A tryptophan on a β-strand offers its broad indole ring at one side of this site on UPF0235 protein DES72_00360, from Pseudomonadota. The site also includes a loop rich in valine and proline, a helical stretch and several arginines. The binder is a helical miniprotein of 68 residues. All structures and binding effects described here are predicted by computation, and none has been measured in a laboratory.

Target sequence: MSSLCLRPGRVKQPLWDNVWYRWIERDLELKLRVIPRSGRTEYGPVRGARLVVRVSGAPVDGKANAGLLKFLATSFACSRGSVTLVSGERSREKLVRIASPVVIPPVLRRGLKHLGG

Starting binder: EDILSGLSEEERRELERAQARQVRSLMREARRGDREALEILRTVARNPGDSRPERRMRRAARRFLREQ

Backbone model:
């Protein structure tokens, strides 16, 4: 327990391994699982502590990554530069950071249960 | 369960204040012709969130877009 925490104070968030998001002050980090598909880019359910996002094209293509980051920026109502791919550039399992999101998509607040979760 | 539940009440209020400031900044940039700011405001105007801050931001964004 104490070896996992830097301080005796309370941990404000669940263990990172068990959740698909964490807050770093006003910045939001998301663990994603990208499912390539033809069609539209959209949110899916949370599975295995990752938020599923369906995208067109392969997740290792630079265009597909740019499309994903644009989708997230639009969805959270922030600039494209506010969304950073932290890791997983060539992987379906990606970590992204959204600087100070203006909108939290309603589907991610209360609707995830209806998406199959 | 709710993505916001990871924030304390104080942190949530600070986020809401930061969001309000960002919306006002987006309006200023959109008036200067920033097309990205305008697209972001359209997303804010379409946000169906039910909280008082969300409704306030949505209403402000819709008003701004009508005046453009």
């Amino acid at each position: 327990m104490s070896s996992l925490c830097l301080r005796p104070g309370r941990v404000k968030q669940p263990l990172w391994d068990n959740v698909w998001y964490r807050w770093i002050e006003r910045d939001l980090e998301l663990k994603l699982r990208v499912i390539p598909r033809s069609g539209r880019t959209e949110y899916g359910p949370v599975r295995g502590a990752r938020l599923v996002v369906r995208v067109s094209g392969a997740p290792v293509d630079g265009k597909a990554n740019a499309g994903l980051l644009k989708f997230l920026a639009t969805s959270f109502a922030c600039s494209r530069g506010s969304v950073t791919l932290v890791s997983g550039e060539r992987s379906r399992e990606k970590l992204v950071r959204i600087a100070s999101p203006v909108v939290i998509p309603p589907v991610l607040r209360r609707g995830l249960k209806h998406l199959g979760g | 369960e709710d993505i916001l539940s990871g924030l304390s009440e104080e942190e949530r209020r600070e986020l809401e204040r930061a969001q309000a400031r960002q919306v006002r900044s987006l309006m200023r940039e959109a008036r200067r012709g920033d097309r990205e700011a305008l697209e972001i405001l359209r997303t804010v105007a379409r946000n169906p969130g039910d909280s008082r801050p969300e409704r306030r931001m949505r209403r402000a964004a819709r008003r701004f877009l009508r005046e453009q």

The binder's N-terminal loop gathers around target Trp23, while its first helix meets the target loop at Ser100 to Val102. Each candidate is made from the incumbent, the best design so far, and its mutations are carried forward only if it scores above that design.

The first candidate, p.Leu15Trp, enlarges a first-helix leucine that rests against target Trp23 and Arg26. Predicted binding is reduced. The binder has no reliable placement, perhaps because an indole is too bulky here.

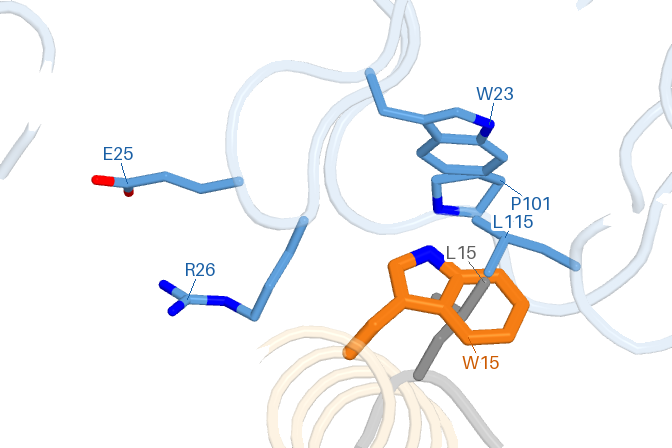
Binder p.Leu15Trp, with the old side chain gray, the new one orange, and target residues including Trp23 and Arg26 blue. Dashes in these pictures mark polar contacts in a single prediction; the discussion ignores those that don't recur across predictions.

With p.Leu15Phe, a smaller ring replaces the same leucine. The candidate scores below the incumbent. Its pose is also uncertain, suggesting that this space suits a branched aliphatic chain better than an aromatic one.

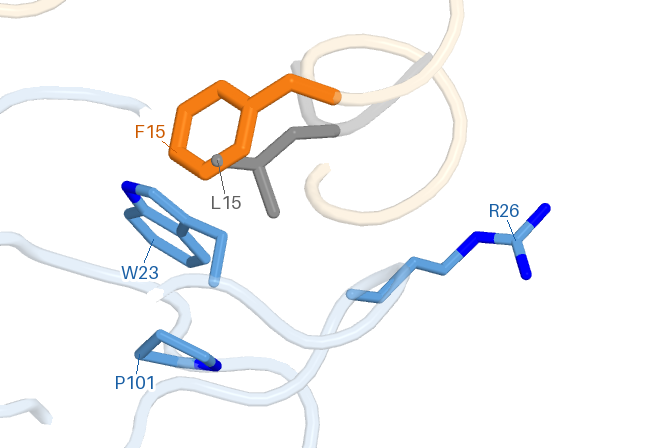
Binder p.Leu15Phe beside target Trp23, Arg26 and Pro101.

The pair p.Asp2His and p.Glu11Lys replaces a loop aspartate, salt-bridged to target Arg109, and a first-helix glutamate with no steady partner. The modelled interaction gets weaker. No dependable pose emerges; added positive charge may sit poorly near the target's arginines, but the two effects cannot be separated.

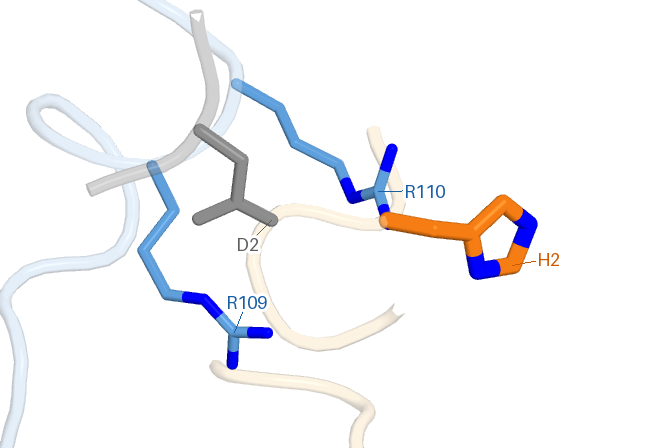
Binder p.Asp2His, laid onto the earlier design's pose, with target Arg109 and Arg110.

On its own, p.Asp2Tyr removes the charge that pairs with target Arg109. Predicted binding is essentially unchanged, and the incumbent stays. Tyrosine only grazes that arginine, while binder Met57 gains contact with target Val102, so the salt bridge appears replaceable.

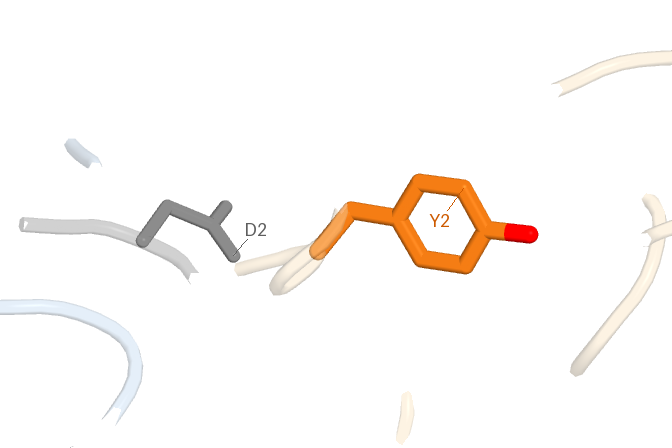
Binder p.Asp2Tyr, with the old binder laid onto the new pose.

In the first helix, p.Gln22Asp alters a residue that hydrogen-bonds to the backbone of target Ser100 and lies against Val102. This scores below the incumbent. The binder cannot be placed with confidence, possibly because aspartate is shorter and its side chain cannot donate a hydrogen bond.

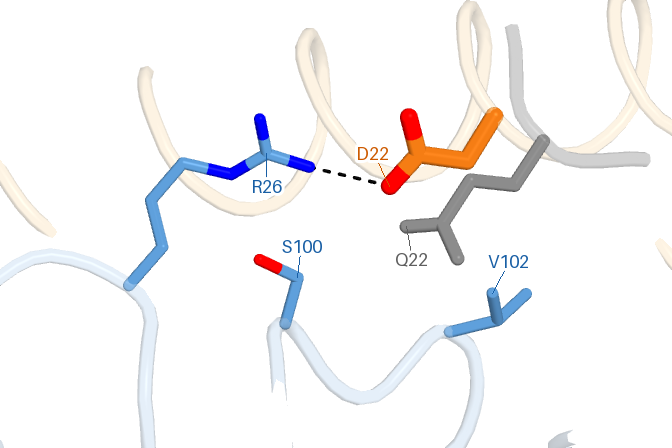
Binder p.Gln22Asp near target Arg26, Ser100 and Val102.

Combining p.Asp2Ser with p.Glu11Tyr neutralizes both the partner of target Arg109 and the unengaged glutamate. Predicted binding is reduced, and the pose is unresolved. Since tyrosine is tolerated at binder position 2, the lost salt bridge alone seems an insufficient explanation.

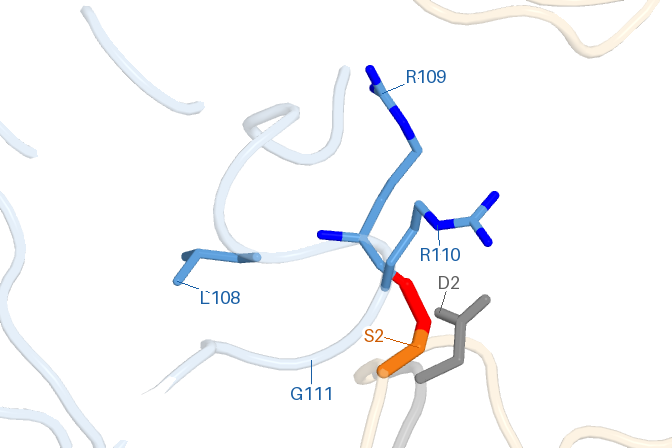
Binder p.Asp2Ser with target Leu108, Arg109, Arg110 and Gly111.

The mutation p.Leu7Ile moves the branch point of a loop side chain that leans on target Trp23. The modelled interaction gets weaker. No clear pose remains, which hints that shape matters here as well as hydrophobicity.

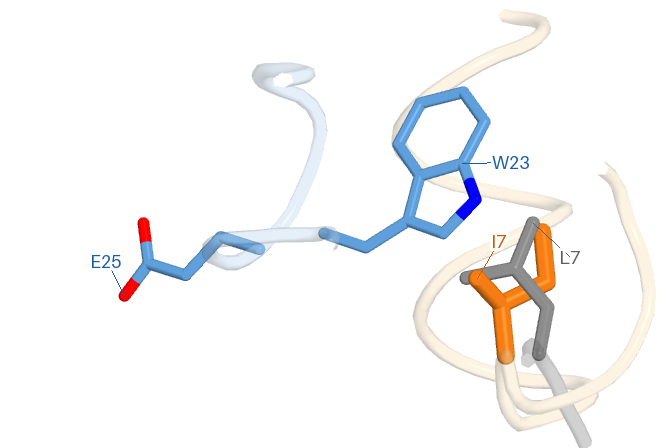
Binder p.Leu7Ile beside target Trp23 and Glu25.

At the same contact with target Trp23, p.Leu7Met supplies a flexible, unbranched chain. It scores below the incumbent, with an uncertain placement. Leucine probably fits the indole better than either substitute.

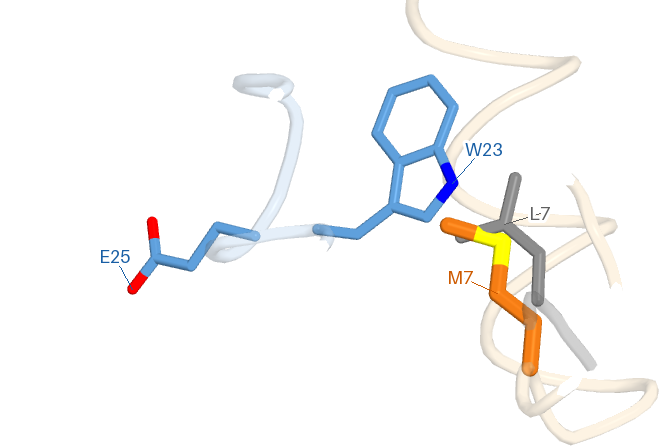
Binder p.Leu7Met beside target Trp23 and Glu25.

Next, p.Gln19His changes a first-helix glutamine that hydrogen-bonds to the target backbone at Pro101 and Val102 and packs against that valine. Predicted binding is reduced. The model settles on no pose; an imidazole may be unable to match the amide's reach and geometry.

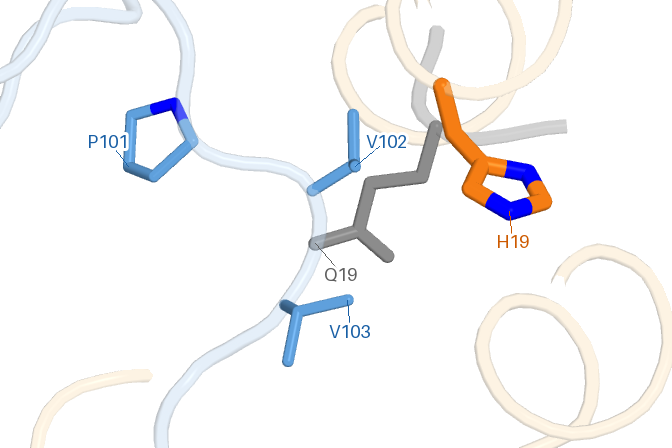
Binder p.Gln19His with target Pro101, Val102 and Val103.

With p.Gln22Lys, a long cationic chain replaces the glutamine touching target Ser100 and Val102. Predicted binding is improved, and this candidate becomes the incumbent. Lysine keeps the valine contact but shows no backbone hydrogen bond, so its contacts do not explain the gain.

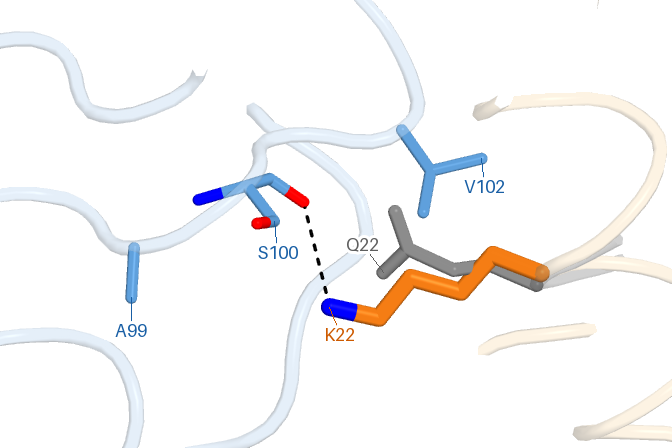
Binder p.Gln22Lys near target Ala99, Ser100 and Val102.

At the N-terminus, p.Glu1Arg reverses a charge that only brushes target Tyr21 and Arg109. The candidate scores about level with the incumbent and is not kept. The new arginine skims target Tyr21 and seems peripheral. Elsewhere, binder Ala18 meets target Arg26 and binder Glu36 pairs with target Arg80, without net benefit.

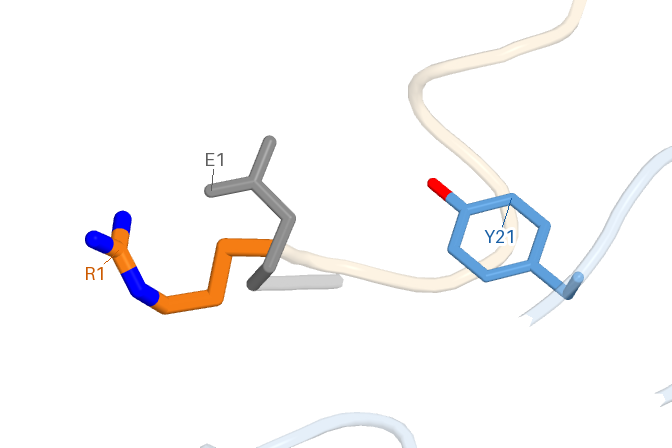
Binder p.Glu1Arg beside target Tyr21.

The mutation p.Ile3Tyr affects a loop residue nestled among target Trp20, Tyr21, Leu28 and Ile104, with a backbone hydrogen bond to Trp23. The modelled interaction gets much weaker. No trustworthy pose survives, plausibly because this hydrophobic pocket cannot house a larger ring with a polar tip.

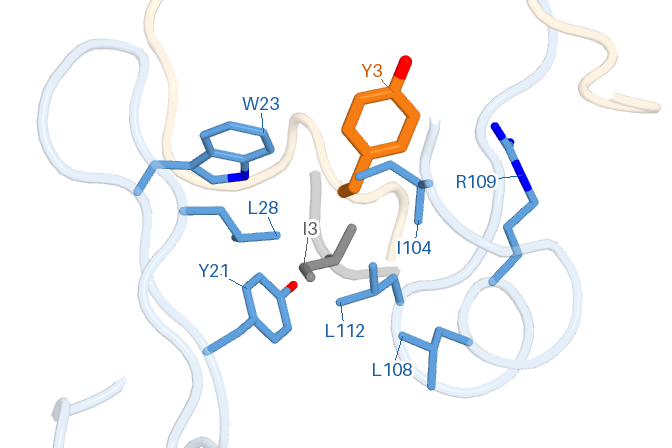
Binder p.Ile3Tyr among target residues including Tyr21, Trp23, Leu28 and Ile104.

Together, p.Glu1Tyr and p.Leu4Phe put rings at the lightly engaged terminus and at a loop position resting on target Trp23. Predicted binding is reduced. Binder Tyr1 stays marginal, Phe4 reaches target Trp23, Ile104 and Arg109, and binder Met57 meets target Val102. However, binder Arg21 approaches target Arg26, and their repulsion may offset the added packing.

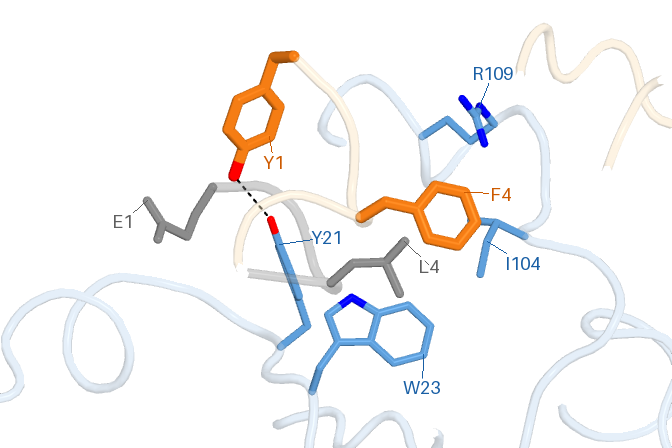
Binder p.Glu1Tyr and p.Leu4Phe, with the old binder laid onto the new pose, near target Tyr21, Trp23, Ile104 and Arg109.

Another pair, p.Leu4Val and p.Pro48Gln, changes loop residues lying against target Trp23 and Pro106, respectively. It scores below the incumbent. Both contacts become glancing, and target Arg26 gains packing from binder Ala18 but again has binder Arg21 close by. Looser packing at either mutated position could be responsible.

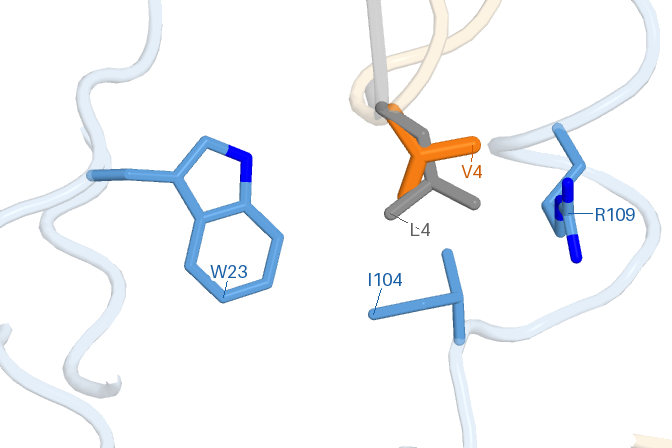
Binder p.Leu4Val with target Trp23, Ile104 and Arg109.

The mutation p.Lys22Arg preserves the charge of the side chain lying on target Val102. The modelled interaction gets weaker. That contact persists, leaving the cause unclear, though positive charge alone is apparently not enough.

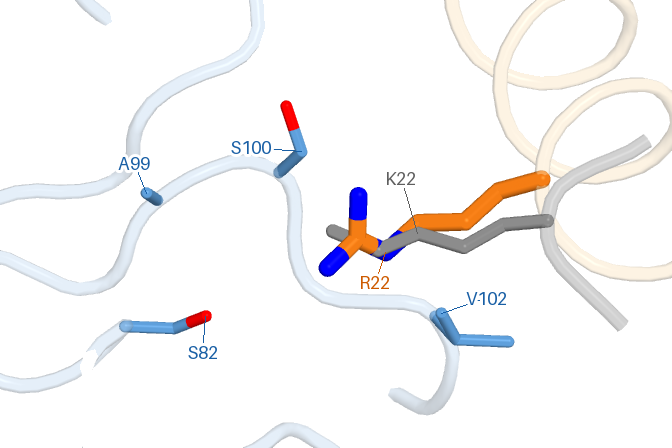
Binder p.Lys22Arg near target Ser82, Ala99, Ser100 and Val102.

In the first helix, p.Glu11Gln and p.Ala18Val alter the unengaged glutamate and an alanine that scarcely reaches target Arg26. Predicted binding is greatly improved, and both mutations enter the incumbent. Valine packs against target Arg26 and Ser100, while glutamine brushes target Glu25 and Arg26. Binder Leu4 also gains contact with target Ile104, and binder Lys22 hydrogen-bonds to the backbone of target Ala99. The valine may fill a gap, but neither mutation is tested alone.

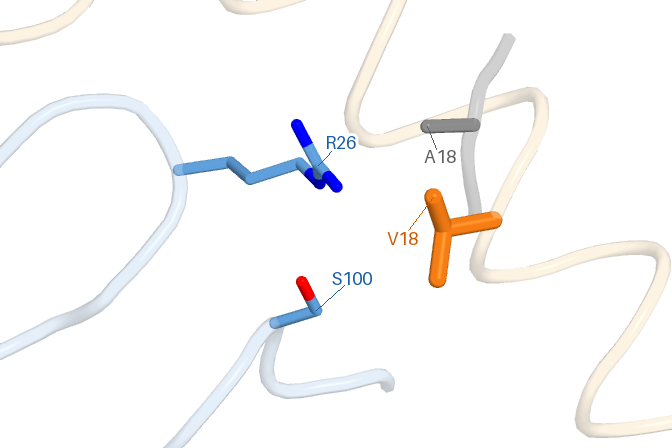
Binder p.Ala18Val beside target Arg26 and Ser100.

With p.Gln19Val, a nonpolar branch replaces the amide bonded to the target backbone at Pro101 and Val102. The candidate scores far below the incumbent. Packing on target Val102 remains, but the hydrogen bonds vanish, as does the one from binder Thr43 to the backbone of target Thr74. Taken with the histidine result, this suggests that glutamine is a precise polar anchor.

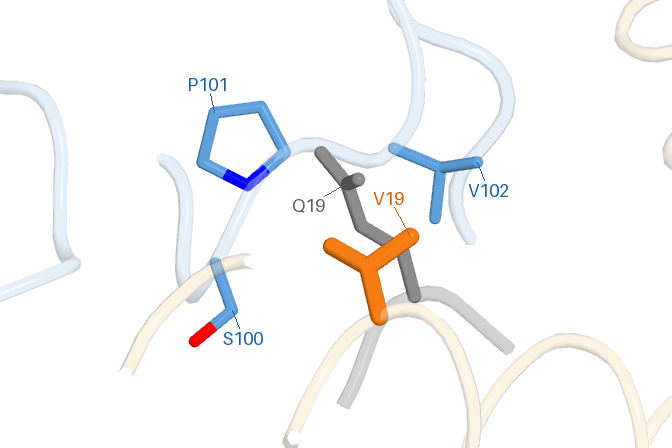
Binder p.Gln19Val with target Ser100, Pro101 and Val102.

Farther along the first helix, p.Leu26Phe enlarges a residue in faint contact with target Ala77. The modelled interaction gets stronger, giving a new incumbent. The ring lightly touches target Ala77, Cys78, Ser79 and Val102, and binder Glu36 settles against target Ser79. Broader surface coverage may account for the gain.

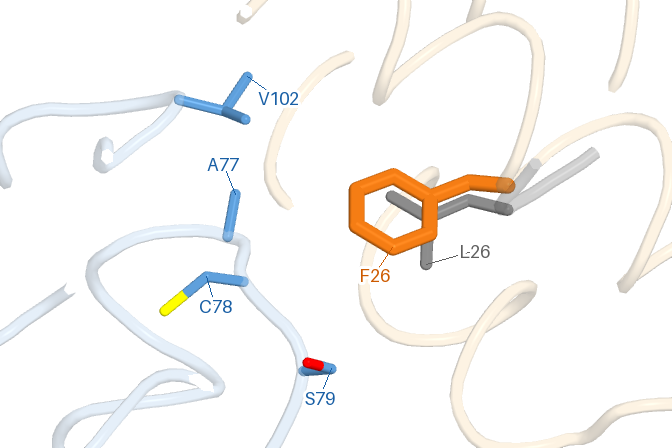
Binder p.Leu26Phe near target Ala77, Cys78, Ser79 and Val102.

The mutation p.Pro48Tyr replaces the loop proline that sits against target Pro106. Predicted binding is reduced. Tyrosine retains that contact, and binder Glu14 gains packing and a salt bridge with target Arg26. However, binder Glu39 loses its salt bridge to target Lys70 and its packing on Thr74. Proline's rigidity may help position the neighbouring helix.

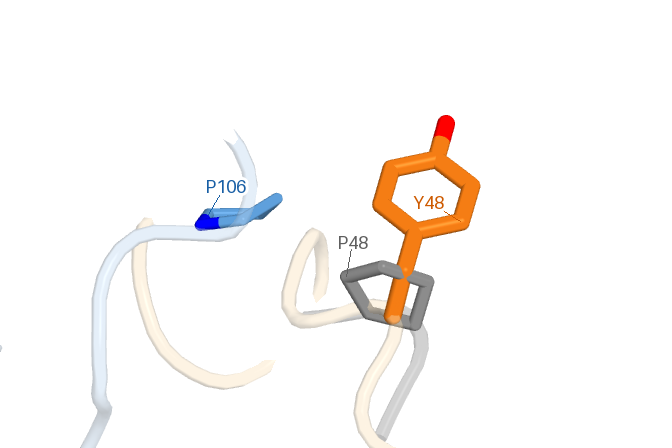
Binder p.Pro48Tyr beside target Pro106.

The best design overall carries p.Glu11Gln, p.Ala18Val, p.Gln22Lys and p.Leu26Phe. It scores far above the starting binder, and its interface is predicted with confidence.

Final binder: EDILSGLSEEQRRELERVQARKVRSFMREARRGDREALEILRTVARNPGDSRPERRMRRAARRFLREQ

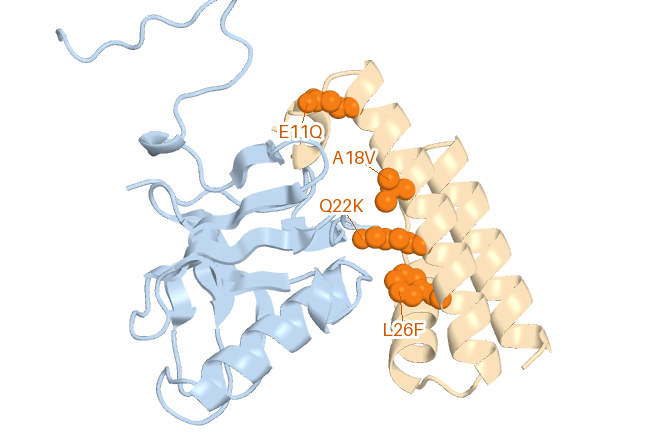
The final complex, with the target pale blue, the binder pale orange, and side chains that differ from the start as orange spheres.

For this target, the predictions favor aliphatic side chains around its Trp23, supplied by binder Ile3, Leu4, Leu7 and Leu15. Along the target backbone from Ala99 to Val102, they favor long hydrogen-bond donors, specifically binder Gln19 and Lys22. They also favor binder Val18 against target Arg26, in combination with binder Gln11, and a phenylalanine at binder position 26. Binder Glu36, Glu39, Ile40 and Thr43 cover the target between Lys70 and Arg80, binder Pro48 meets target Pro106, and binder Glu54 pairs with target Arg109, although of these only the proline is probed by mutation. The changes to avoid in the binder, on these predictions, are aromatic rings at positions 3 and 15, a reshaped Leu7, aspartate or arginine at 22, replacement of Pro48, and loss of the Gln19 amide.